# Fitting a helical minibinder to a phasin protein

A long helical surface poses a problem of chemical matching. On this phasin protein from Desulfoluna, nonpolar side chains lie among polar and charged ones, and a binder must cover the former while accommodating the latter. The starting design was a 71-residue minibinder made of two helices joined by a loop. All structures and binding outcomes described here were predicted by computer, and none was measured.

Target sequence: MTDKHVHIAGANKEIAANLQGEKKNFTPLTQGAGHAVQSIAQSIAIAVQDSVDTMRSMATVQSATIGVATQKYIETRDHDYVPITEHCKSNLTNTVDYWERVGMTGASILKSYKEIFQK

Starting binder: MDKKKIKKQIKGLEEVVELLEKSVDEHEEQLEELDDDDVIKKFKKVIKDISDAAEKIEDIIDKLEEVLKNS

Backbone model:
Amino acid sequence: MTDKHVHIAGANKEIAANLQGEKKNFTPLTQGAGHAVQSIAQSIAIAVQDSVDTMRSMATVQSATIGVATQKYIETRDHDYVPITEHCKSNLTNTVDYWERVGMTGASILKSYKEIFQK
Amino acid sequence: MDKKKIKKQIKGLEEVVELLEKSVDEHEEQLEELDDDDVIKKFKKVIKDISDAAEKIEDIIDKLEEVLKNS
Repeated sequence: MTDKHVHIAGANKEIAANLQGEKKNFTPLTQGAGHAVQSIAQSIAIAVQDSVDTMRSMATVQSATIGVATQKYIETRDHDYVPITEHCKSNLTNTVDYWERVGMTGASILKSYKEIFQK
Repeated sequence: MDKKKIKKQIKGLEEVVELLEKSVDEHEEQLEELDDDDVIKKFKKVIKDISDAAEKIEDIIDKLEEVLKNS
């Protein structure tokens, strides 16, 4: 288990907590700030969900392509199919890394906005 | 509600893990038909990297489920 896994779980938890909490707890003087934080949290949640959808689409396409390319190598012994499988794997793992970055960036943005409004 | 959004994320992530694990299983079966040591090594690395990505996602699913339990 890596530090990146812990950070992403924390980011998703922080995003969820902000969405849940923002509807109740602001004084009249901070009402506009509360709405701004809630709006940003909602936008970030949408971005995180979009990145999950992207991972699912990439997993579908790249996994199928890896299977076909490997079978083509088995049938033809053409070594050009080997780099294809490696490239598809990289596309897949890069999408997972992208999802991690969206979650971490979202958590960082929310933290920054909360610090601004606390002052 | 916020619990519904977390559950939707978990479901999407579980679908990704299932796709990756199916890919690992299929590729491992295909490895049995290979006889070139260098090609086998490269395909084993492909399998390992996909399996590691799935494990990373599973770790996050576990933490999201913990959030649901505590909310």

Each candidate was made from the best design so far and compared with it. Mutations always refer to the binder.

## Nonpolar contacts and charged edges

The mutation L20→I, in the first helix, left predicted affinity essentially unchanged. Both isomers lay against target L92, suggesting that this contact tolerated a change in branching. Leucine was retained.

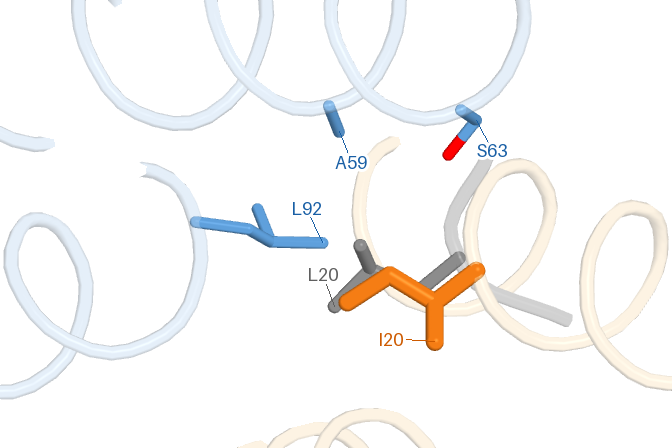
L20→I beside target A59, S63 and L92, with the old side chain in gray, the new one in orange and target residues in blue. Here and below, any dashes link polar atoms that lie close in one sampled model; the text counts only contacts that most of the models share.

K42→Q, in the second helix, also finished level in the prediction. Glutamine touched target V82 as lysine had, so the positive charge seemed to matter little. The starting design remained the best so far.

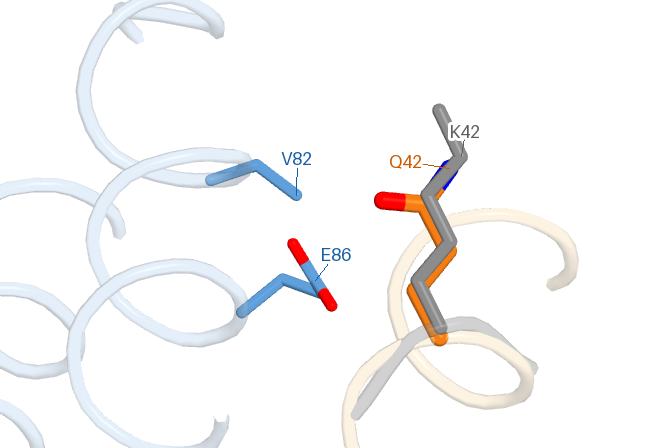
K42→Q with target V82 and E86.

The charge reversal E15→K ranked about the same and was not adopted. Glutamate on the first helix had formed a salt bridge with target R56, while lysine merely rested against it. Exposed ion pairs compete with water, which may explain why this one was dispensable.

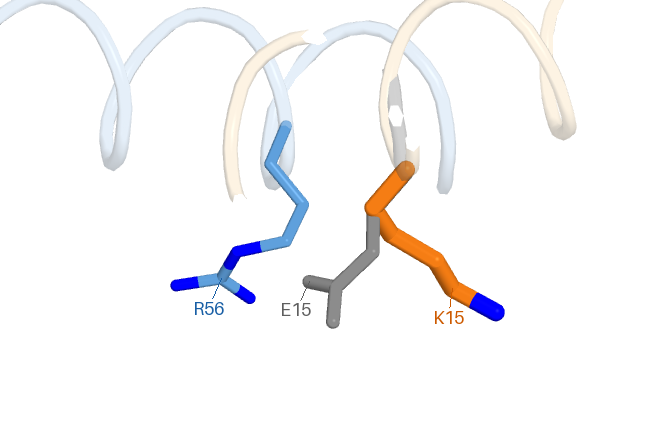
E15→K next to target R56.

## Paired sites along the helices and loop

With L13→F + F43→W, predicted affinity decreased sharply, and no reliable bound structure emerged. Binder L13 had contacted target V52 and W99, while binder F43 had covered target T70, V82 and T85. Either larger side chain might have crowded its site, but their effects could not be separated.

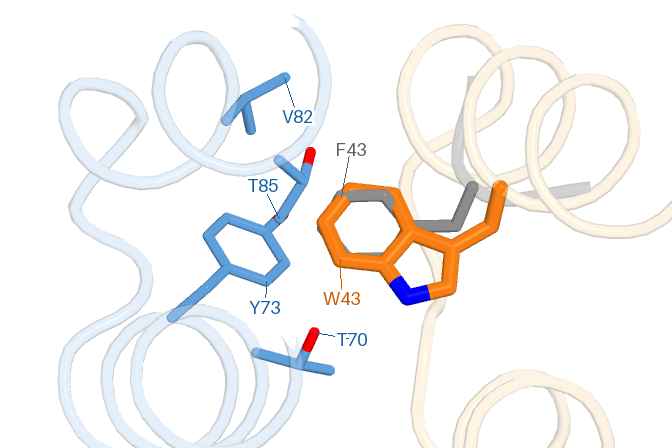
F43→W among target T70, Y73, V82 and T85.

The candidate L34→Q + V39→I came out far behind, and its placement on the target was uncertain. Binder L34, in the loop, had lain against target Y73 and I74, with binder V39 meeting target Y73 and V82. A polar amide may have suited this nonpolar patch poorly, or the added methyl group may not have fitted.

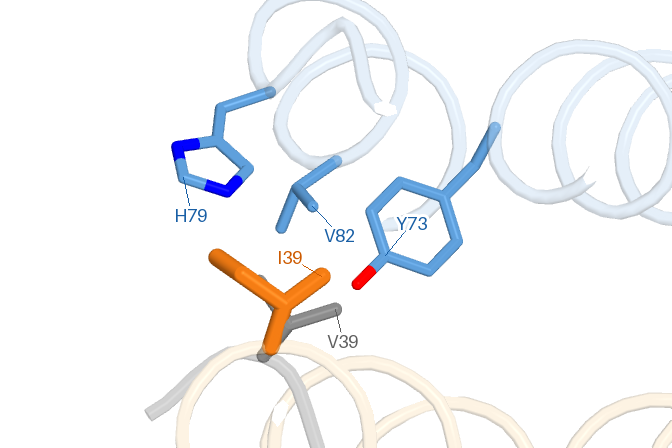
V39→I near target Y73, H79 and V82.

K56→A + V67→D ranked much worse, again without a dependable model of the complex. Alanine could not maintain the salt bridges from binder K56 to target D97 and E100. Aspartate, which forms helices less readily than many residues, replaced a valine that had touched target K13. Either mutation could have been responsible.

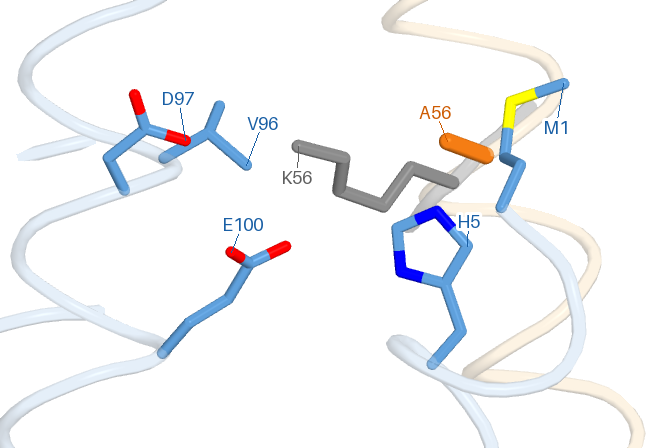
K56→A with target H5, V96, D97 and E100.

E15→P + D49→A was greatly inferior by the score. Binder P15 hardly reached target R56, and binder A49 still touched target K89 but formed no salt bridge. Because lysine had been tolerated at position 15, the lost bridge to target R56 was an unlikely cause. Helix distortion by proline, loss of the bridge to target K89, or both, were more plausible. None of these paired mutations was kept.

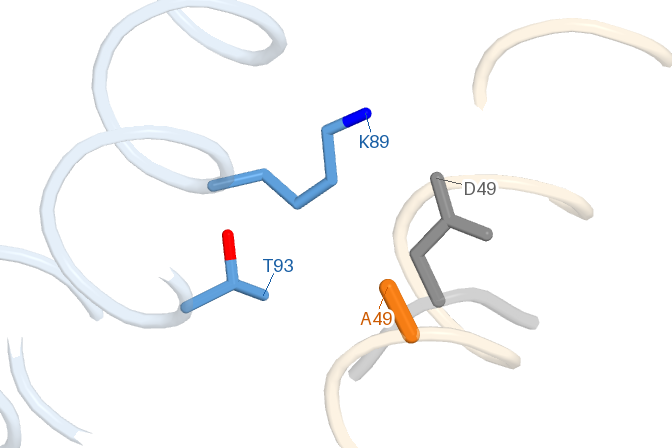
D49→A beside target K89 and T93.

## The surface around target W99

With L13→D, predicted affinity increased. Aspartate kept the contact with target W99 but gave up target V52, which binder Q9 now touched. Across the hairpin, binder I57 gained contacts with target M55 and W99. A charge would usually be costly beside such nonpolar residues, so the benefit may have come from letting neighboring side chains settle differently. This candidate became the best design so far.

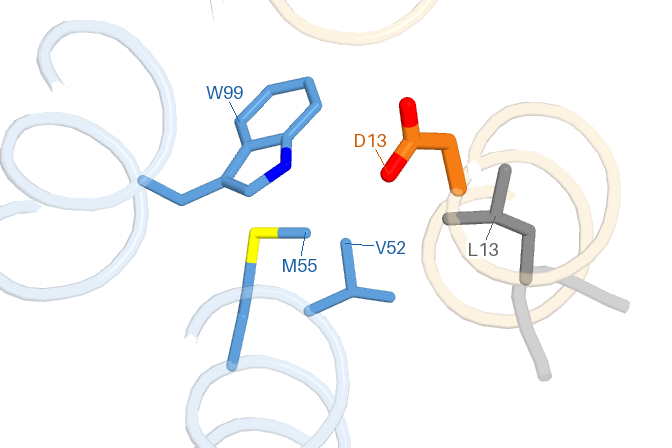
L13→D with target V52, M55 and W99.

Q9→L + D13→L came out far behind in the prediction. The restored leucine again met target V52 and W99, but binder L9 only grazed target V52, and binder I57 lost its recently acquired contacts. This agreed with the idea that leucine at position 13 hindered its neighbors, although the mutation at position 9 may also have contributed. Binder Q9 and D13 stayed.

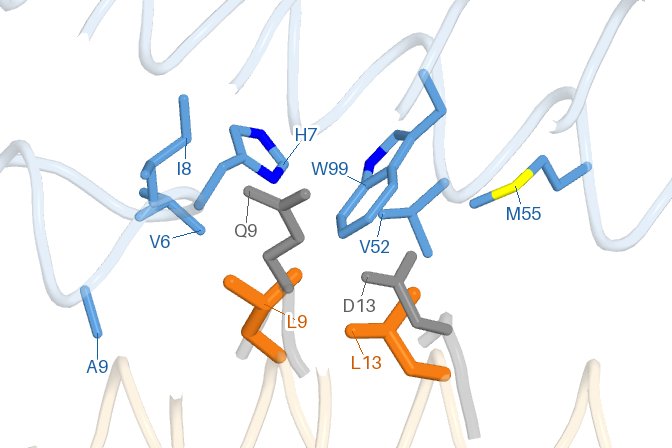
Q9→L + D13→L among target I8, A9, V52, M55 and W99.

The mutation I57→M lowered predicted affinity greatly and was discarded. Methionine reached the same target residues as isoleucine, namely M55, V96 and W99, while binder Q9 lost contact with target V52. These small differences did not explain so large a decline. One possibility was that the compact, branched isoleucine fitted more firmly than a flexible methionine.

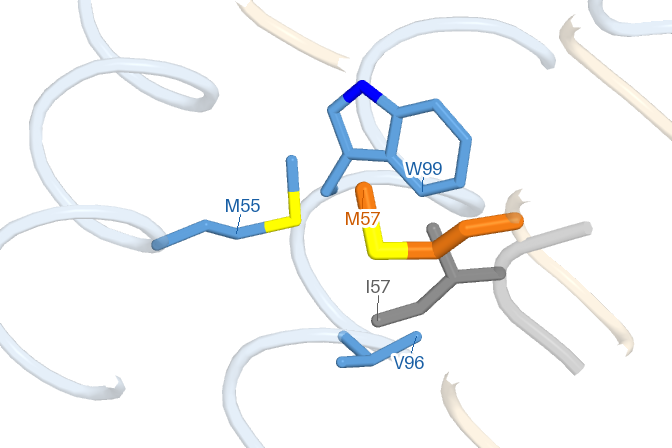
I57→M against target M55, V96 and W99.

## The face bearing target V82, E86 and K89

K42→Y ranked far worse. Tyrosine kept the contact with target V82 and added target E86, but binder V46 lost target E86 and the distant binder D13 lost target W99. Since glutamine had been tolerated here, the ring's bulk was a likelier cause than the missing charge, perhaps through a shift of the whole binder.

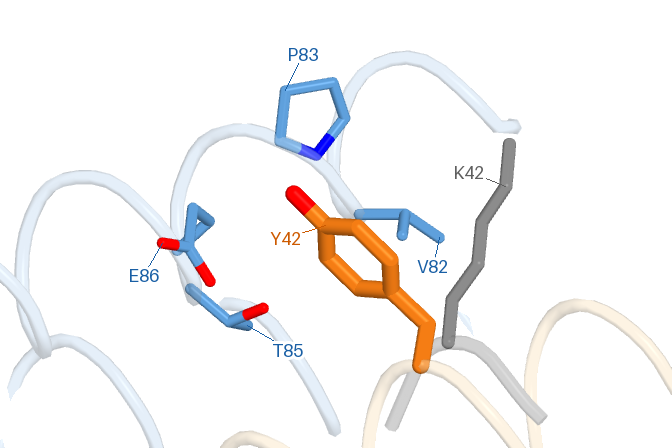
K42→Y with target V82, P83, T85 and E86.

L20→Y + V46→Y was far inferior by the score and yielded no trustworthy bound arrangement. Binder L20 had met target L92, and binder V46 had met target E86 and K89. Both sites may have lacked room for a ring, though crowding at just one would have been enough.

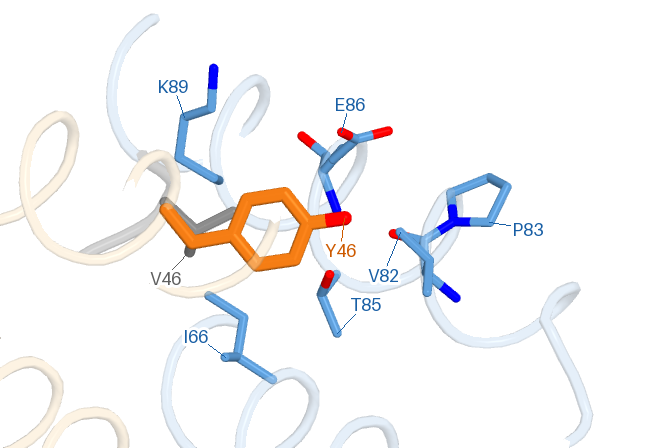
V46→Y, with the variant laid onto the earlier design's pose, near target I66, T85, E86 and K89.

For D13→L + H27→F + V46→Y, predicted affinity again decreased steeply, leaving the binding geometry unresolved. The candidate undid the favorable aspartate and replaced a histidine that had touched target I66 and hydrogen-bonded to target T70, a bond phenylalanine cannot make. Tyrosine at position 46 recurred from the previous candidate, making it suspect, but it was never tested alone. The best design so far still carried only L13→D.

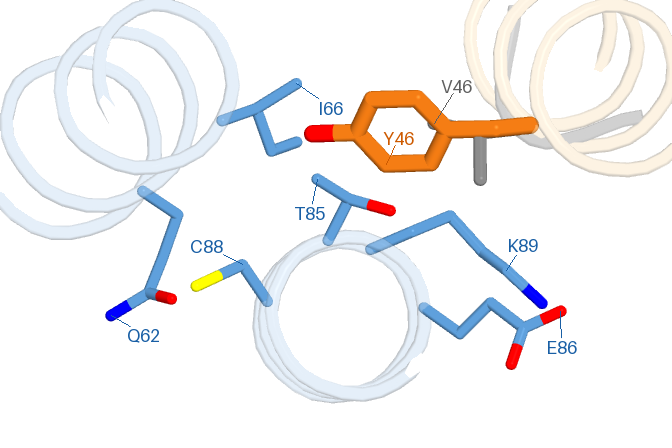
V46→Y, with this variant superimposed on the earlier design's pose, beside target Q62, I66, E86 and K89.

## The two ends of the hairpin and the span between

D13→E + K42→G + I60→Y came out ahead in the prediction. The longer glutamate reached target V52 and hydrogen-bonded to target W99, whose indole NH can donate to a carboxylate. Binder Y60 kept isoleucine's contact with target W99, added target I8 and N12, and hydrogen-bonded to the latter. Glycine at position 42 made no lasting contact. The combination of packing and polar bonding around the tryptophan offered a reasonable explanation, but no mutation could be credited individually. All three were carried forward.

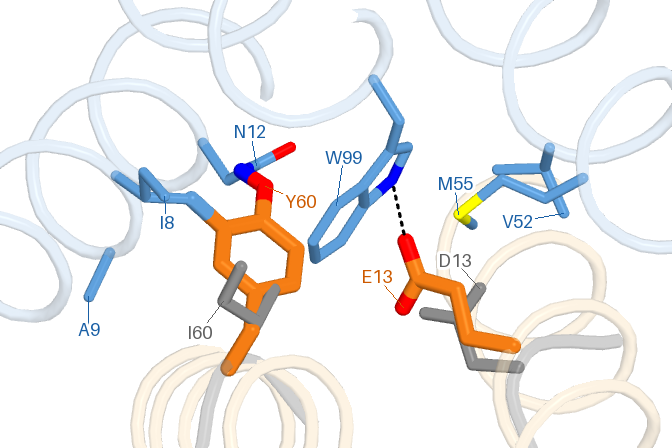
I60→Y and D13→E, with the old binder laid onto the new pose, around target I8, N12, V52 and W99.

M1→L + Q30→Y ranked worse and was dropped. The terminal methionine had only brushed target Q20, and leucine found no stable partner. Binder Q30 had hydrogen-bonded to the backbone of target G67, whereas tyrosine bonded to target Q71 and lay across target T70 and I74. Hydrogen bonds from binder Q9 to target N12 and from binder S23 to target S63 also disappeared. The new contacts, including a bond from binder H27 to target T70, apparently did not compensate.

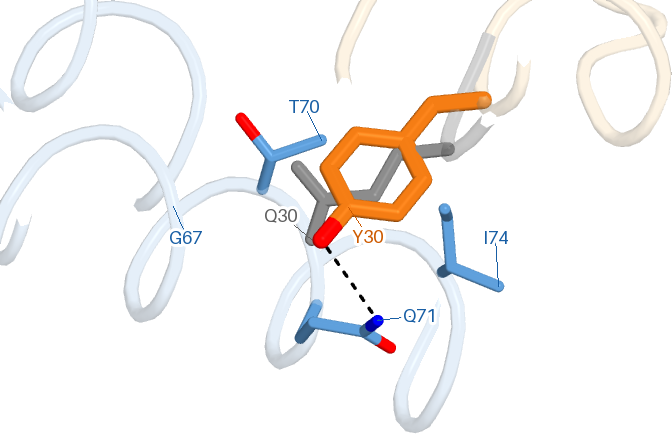
Q30→Y with target G67, T70, Q71 and I74.

Predicted affinity decreased with M1→E + Q9→M + K63→R, so these were not retained either. Binder E1 gained a salt bridge with target K23, but methionine at position 9 traded the hydrogen bond to target N12 for contact with target V48. Binder K63 had lain along target H5, V6 and A9, whereas arginine scarcely reached target A9. Either loss might have outweighed a salt bridge at a flexible terminus.

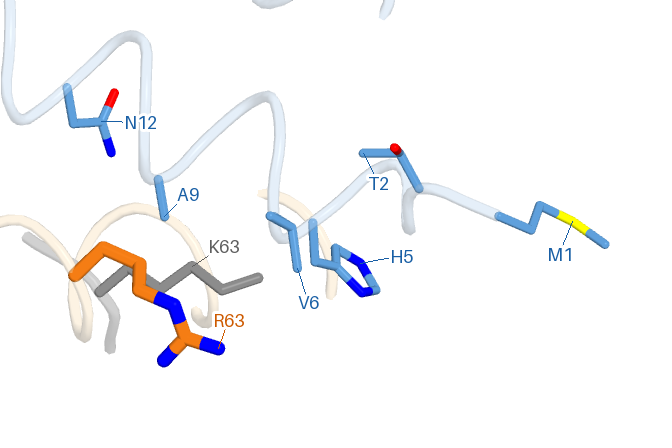
K63→R near target H5, V6, A9 and N12.

D49→E + A53→I fell far behind in the prediction and was rejected. Glutamate preserved the salt bridge to target K89 but brought its negative charge close to target E86. Binder A53 had sat against target V96, while isoleucine met target L92 and T93 instead. Repulsion, excess bulk, or both may have displaced the helix.

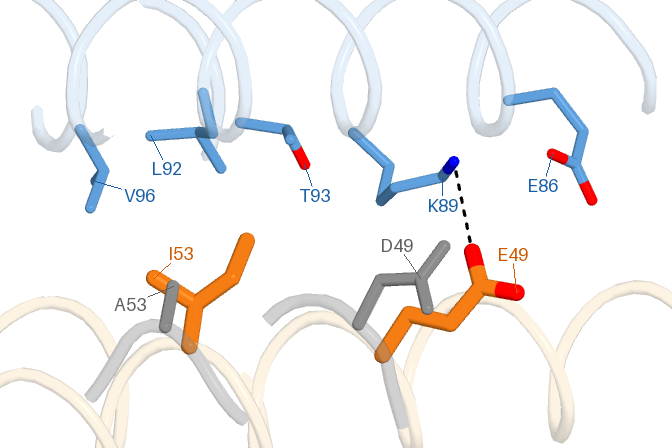
D49→E + A53→I along target E86, K89, L92, T93 and V96.

L34→I + G42→K was superior by the score, and both mutations were kept. Isoleucine preserved the loop's contacts with target Y73 and I74, and the restored lysine touched target V82 and E86 where glycine had offered nothing. Nearby, binder Q30 gained target I74 and binder E33 formed a backbone hydrogen bond with target R77. Lysine also favors a helix more than glycine does, but its contribution could not be separated from that of isoleucine.

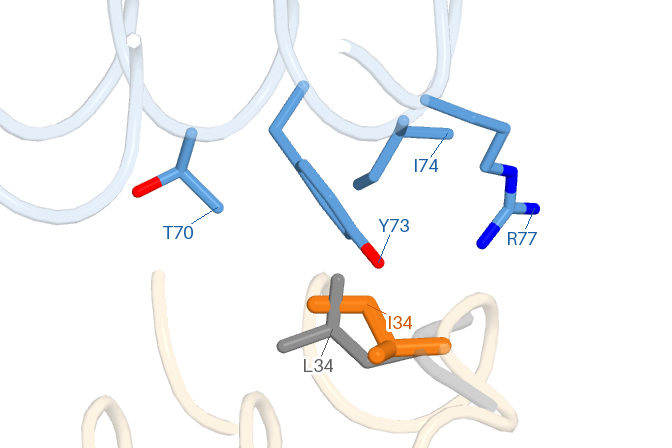
L34→I beside target T70, Y73, I74 and R77.

## What this target wants from a binder

That candidate was the best overall. It ranked far better than the start and had a confidently predicted interface, with the net mutations L13→E + L34→I + I60→Y.

Final binder: MDKKKIKKQIKGEEEVVELLEKSVDEHEEQLEEIDDDDVIKKFKKVIKDISDAAEKIEDYIDKLEEVLKNS

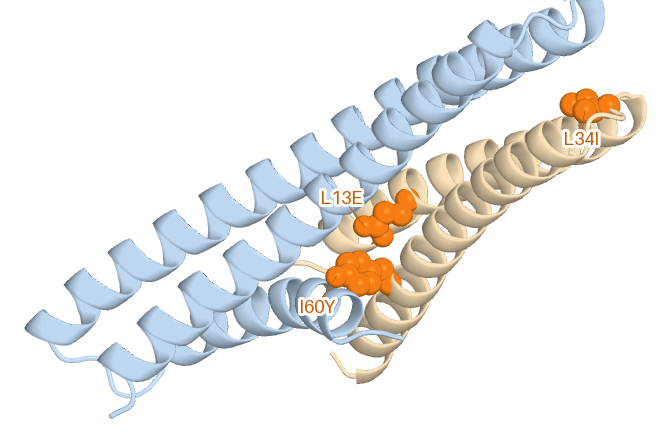
The final complex, with the target in pale blue, the binder in pale orange and side chains that differ from the start as orange spheres.

Around target W99, the predictions favored an acidic side chain at binder position 13 and isoleucine over methionine at 57, the two preferences best supported by single mutations. Tyrosine at 60, able both to pack and to hydrogen-bond, belonged to a favorable combination. Along the rest of the interface, the best model used nonpolar binder residues of moderate size: V16 against target M55, L20 against target L92, A53 against target V96, V46 beside target K89, and I34, V39 and F43 over the patch around target Y73 and V82.

The favored polar contacts joined binder Q9 to target N12, binder Q30 to the target G67 backbone, binder D49 to target K89, and binder K56 to target D97 and E100. Candidates that altered these residues ranked worse, although each carried other mutations too. Charge mattered little at binder positions 15 and 42, and a flexible polar side chain suited the latter.

The predictions argued against tyrosine at position 42 and, less certainly, against added bulk at 43, 46 and 53, proline within a helix, or a polar residue at 34. Overall, they favored close fit and well-placed polar groups over simply adding hydrophobic surface.